The starting design was a 64-residue minibinder of three helices, modelled against a DOMON domain-containing protein from Beta vulgaris subsp. vulgaris.

Target sequence: MNEEAKESSVCKDMANGDRASVVIDQGLDNSEESSVNINMLMGTLINSSLGSINILSRHIWSESVVGDFPYIMSTMGAFSLVDPIIGGFKAGVAYVGRNHAGVQCGWLIAFANNSLGAVVYADCGPLSRFNIINWAQIEANLNQASYIAYVSDPMTGTSVYATVSGDASSGSVLTATFNG

Starting binder sequence: MEKTRKEQIRSALRGFLSQFDFLKRVNSEEAVEDNRKSLRRFIKYFKISEKEVEEALRDLEKEK

The binder sat on the target mainly through its first two helices. From helix 1, F16 and Q19 lay against target M42, while L13, L17 and F20 gathered around target M14. In helix 2, E30 hydrogen-bonded to the target's S74 to M76 stretch, A31 rested on target M76 and G77, and D34 bonded to the backbone of target A78. All structures and effects on binding here are a prediction model's estimates, not measurements.

The first variant combined R14Y in helix 1 with E63Q in helix 3, and predicted affinity stayed about the same. Neither position held a steady contact with the target before or after. The pose shifted and binder F42 met target M40, to no evident benefit, so the starting design remained the current lead.

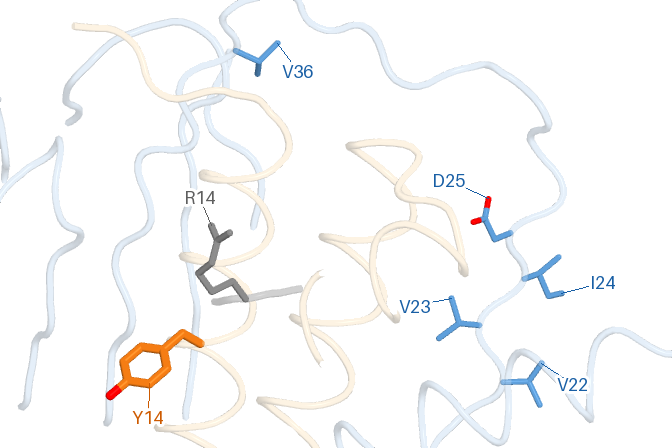
R14Y is shown with target V22 to D25 and V36, with the old side chain in gray, the new one in orange and target residues in blue. The close-ups each come from a single predicted structure, whose polar contacts are dashed; the text goes by what most predictions agree on, which may be fewer bonds.

With S38N in helix 2, the modelled interaction got stronger. The serine had only grazed target F79 and S80, whereas the asparagine hydrogen-bonded to the backbone of target A78 and packed against F79. Its longer amide side chain plausibly reached a strand that serine could not engage. The pose also moved, bringing binder I9, F22 and F42 onto target I38, M76 and M40, respectively, so the gain may have been shared. This variant became the current lead.

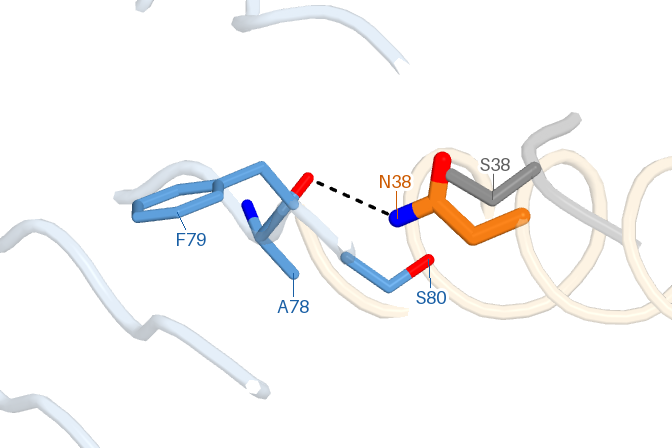
S38N is shown beside target A78, F79 and S80.

S11F, in helix 1, raised computed binding. The serine's hydrogen bond to the backbone of target S170 gave way to a phenyl ring lying against target M40, S170 and G171. Covering the methionine and the adjacent loop with a broad nonpolar surface probably outweighed the lost bond, although neighbouring contacts also rearranged as the pose shifted. F11 joined N38 in the current lead.

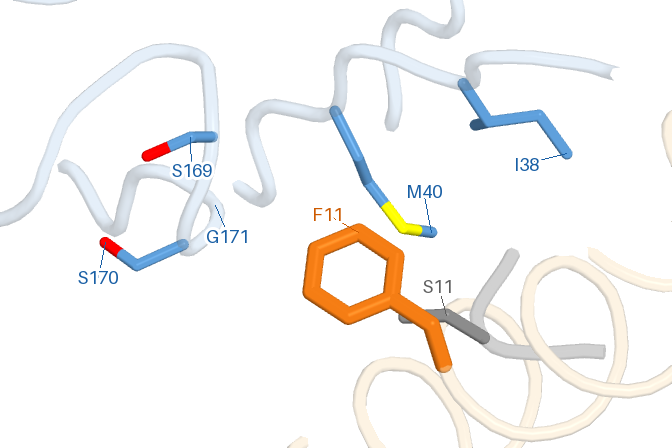
S11F is shown among target I38, M40 and S169 to G171.

E50D in helix 3 left predicted affinity essentially unchanged. The glutamate had brushed target K12, while the shorter aspartate touched target V23 and bonded to the backbone of I24. The new contacts did not translate into a gain, and the edit was not kept.

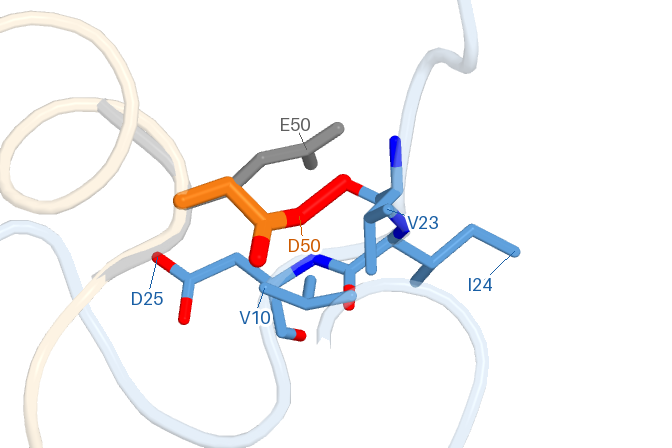
E50D is shown near target V10 and V23 to D25, with the old binder laid onto the new pose.

The modelled interaction held steady with Q8S in helix 1. Glutamine had bonded to the backbone of target V36 and I38 and packed along V36 to I38. Serine kept the bond to V36 but lost the bond to I38 and the contact with N37. Meanwhile, binder F11 reached target S169 and binder F46 reached target I38, perhaps compensating. The current lead retained Q8.

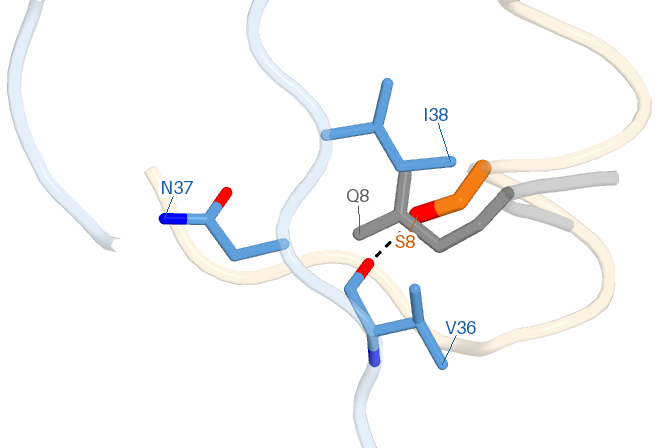
Q8S is shown alongside target V36, N37 and I38.

Pairing L17R in helix 1 with I43L in helix 2 made little difference to computed binding. Binder L17 had no steady contact in the current lead, and arginine only skimmed target M14. Position 43 traded a glancing approach to target C11 and A15 for one to E7. Both positions seemed peripheral in this pose, and neither edit was carried forward.

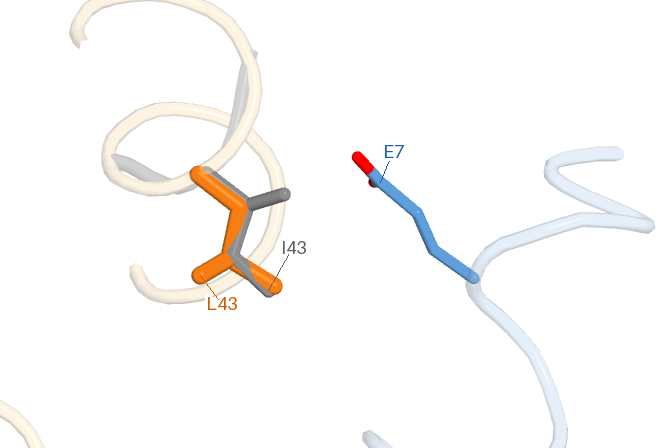
I43L is shown near target E7, with the old binder laid onto the new pose.

E30W in helix 2 sharply decreased predicted affinity. The glutamate had packed on target M73 and S74 and hydrogen-bonded to the backbone of S74, T75 and M76, as well as to the S74 and T75 side chains. A carboxylate can accept bonds from several closely spaced donors, which tryptophan's bulky ring cannot do. The variant had no reliable pose, so loss of this polar anchor is the likely explanation rather than an observed one. E30 stayed.

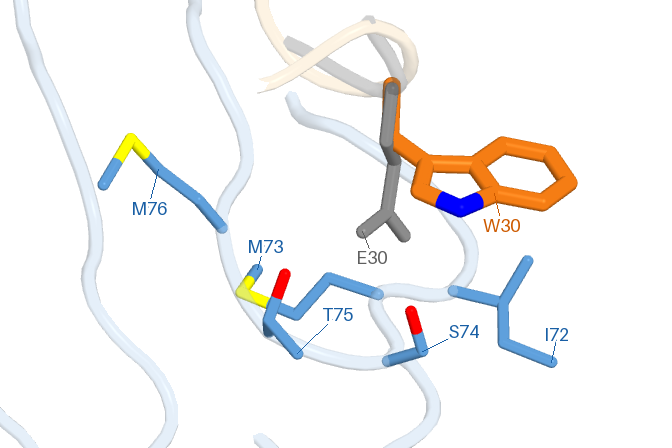
E30W is shown against target I72 to M76, with the variant laid onto the earlier design's pose.

Q8A and F20Y, made together in helix 1, were expected to help binding. Alanine gave up the glutamine's backbone hydrogen bonds and kept only its packing on target I38. Binder F20 had by then no steady contact, whereas tyrosine lay against V10 and M14 on the target's helix. The pose shifted too: binder K3 gained target I38 and binder F11 gained target S169, while binder N38 left target F79. Either the smaller residue or the new ring contact could have contributed, and neither edit was tested alone. Both entered the current lead.

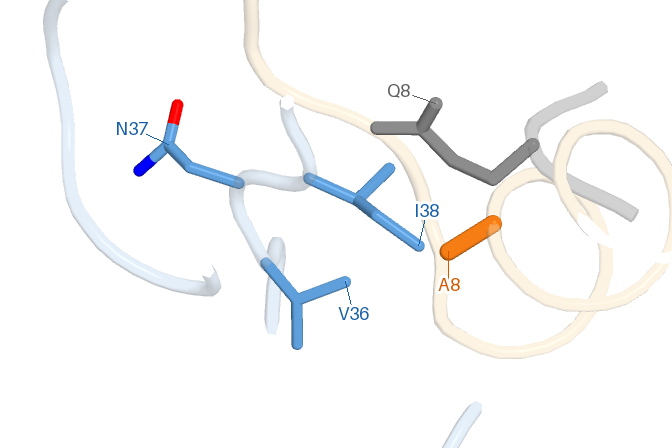
Q8A is shown next to target V36, N37 and I38.

K3L, in the binder's N-terminal loop, had no clear effect on predicted affinity. The main-chain hydrogen bond with target V36 survived, as suits a bond that needs no side chain, but the packing on target I38 was lost. In the shifted pose, binder L17 and Y20 left target M14, and binder E55 came near the like-charged target E32. The contacts do not explain why this cost so little. The current lead kept K3.

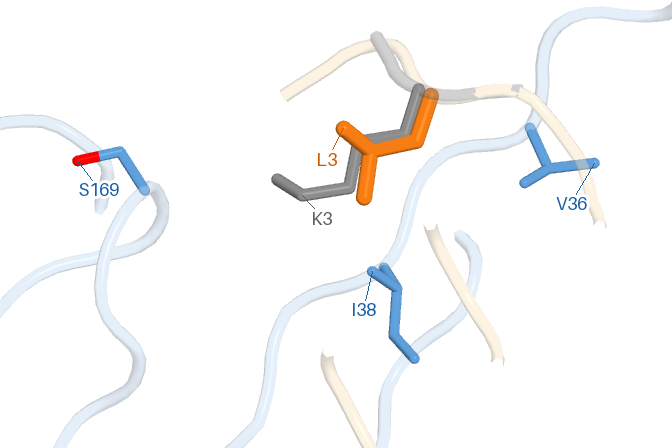
K3L is shown with target V36, I38 and S169.

Computed binding hardly moved with E61A in helix 3. The glutamate had sat close to target E7, and alanine removed that potential repulsion without making a steady contact of its own. Binder L17 and Y20 again lost target M14. The repulsion may have been mild, or its relief offset by the lost packing, and the edit was set aside.

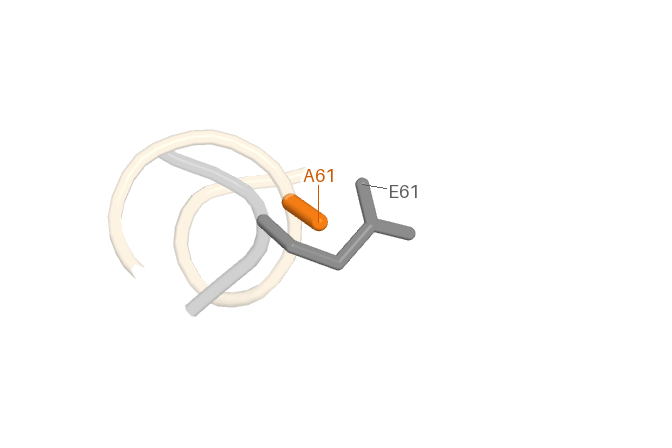
E61A is shown with the old binder laid onto the new pose, with no target residue close enough to be drawn.

A variant carrying L17V in helix 1 and K37R in helix 2 left the modelled interaction about as strong as before. Valine packed on target M14 as leucine had, and neither basic residue at position 37 engaged the target steadily. Binder R41 lost target G67 with little apparent consequence. These conservative edits were not adopted.

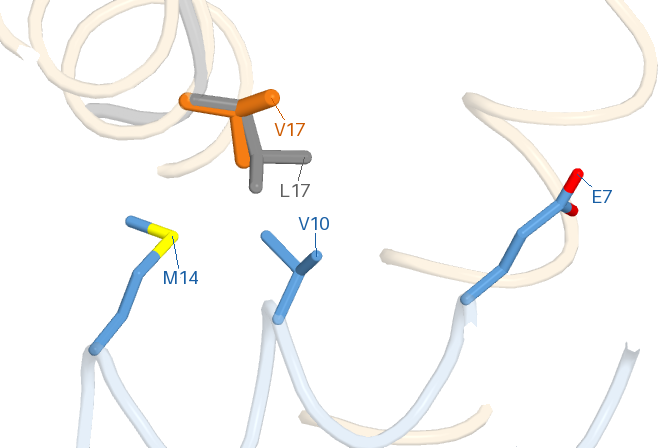
L17V is shown facing target E7, V10 and M14.

E2K, in the N-terminal loop, was expected neither to help nor to hurt. Lysine still packed against target S35 but lacked the glutamate's hydrogen bond to it. Tolerance of both the charge reversal and the lost bond suggested that this contact contributed little. The current lead was unchanged.

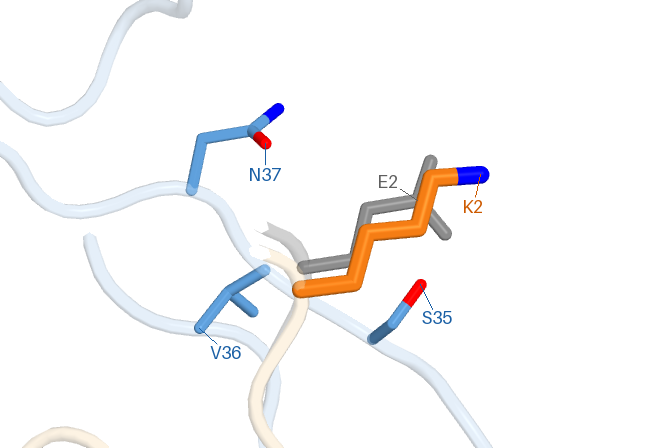
E2K is shown beside target S35, V36 and N37.

With A31K in helix 2, computed binding went down steeply. Alanine's methyl group had fitted against M76 and G77 on a target strand, right beside the bonds made by binder E30. Glycine lets a helix approach closely, probably leaving no room for a long, charged lysine. No dependable pose emerged to confirm a clash, and A31 was retained.

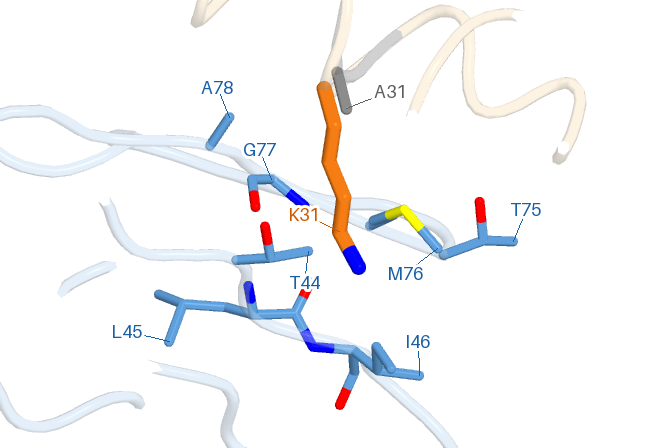
A31K is shown near target T44 to I46 and T75 to A78, with the variant laid onto the earlier design's pose.

Combining M1K with E2K at the N-terminus left predicted affinity roughly level. Binder M1 had packed on target S169, whereas its replacement only grazed target N37. Binder K2 touched target S35 and V36, again without the hydrogen bond. The pose shifted and binder L17, Y20 and L39 all left target M14, which suggested that this packing was not decisive. Neither edit was kept.

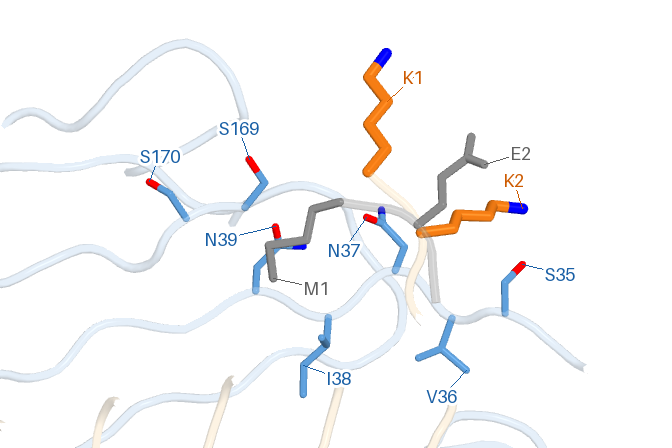
M1K and E2K are shown with target S35 to N39, S169 and S170.

The modelled interaction got weaker with F11L and Y20V in helix 1. Binder F11 had spanned target I38, M40 and S169 to G171, and binder Y20 had covered target V10 and M14. Neither smaller replacement held a steady contact, and the shifted pose also cost binder K3 and F46 their packing on target I38 and V66, respectively. The earlier gain from S11F alone made the loss of F11 a plausible cause, but the two edits could not be separated. Both aromatic residues stayed.

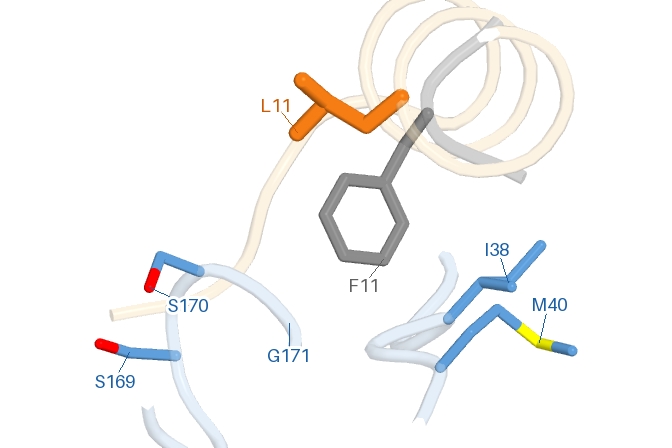
F11L is shown among target I38, M40 and S169 to G171.

The best design overall carried Q8A, S11F, F20Y and S38N. It had a confidently modelled interface and far higher predicted affinity than the start.

Final binder sequence: MEKTRKEAIRFALRGFLSQYDFLKRVNSEEAVEDNRKNLRRFIKYFKISEKEVEEALRDLEKEK

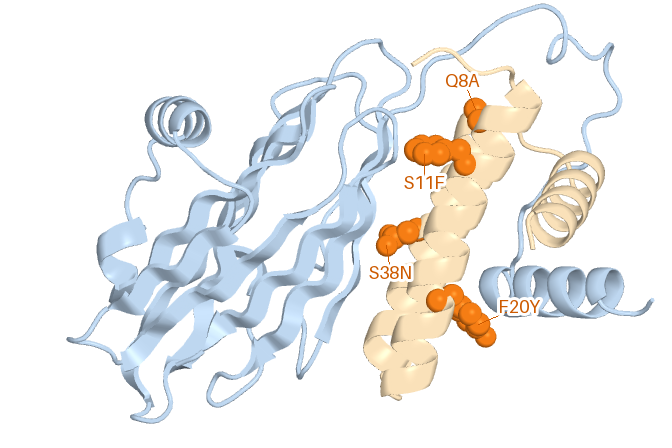
The final complex is shown with the target in pale blue, the binder in pale orange and the side chains that differ from the start as orange spheres.

For this target, the predictions favor a close, partly polar fit along S74 to A78. On the binder, that means glutamate at 30 to accept hydrogen bonds from the loop, a small residue such as alanine at 31 against M76 and G77, and asparagine at 38 to reach the A78 backbone. They also favor an aromatic ring at binder position 11, over target I38, M40 and the S169 to G171 loop. Alanine at 8 and tyrosine at 20, facing target I38 and the V10/M14 patch respectively, are supported only as a pair. Binder F16, F42 and F46 supplied further nonpolar packing around target M40, M42 and V82, but were never varied.

The edits to avoid, by these predictions, are a bulky ring at 30, a long charged side chain at 31, and shrinking 11 and 20 together. Those tried at the N-terminus, at position 17 and in helix 3 barely changed computed binding, even when they added a hydrogen bond or removed a like-charge pairing.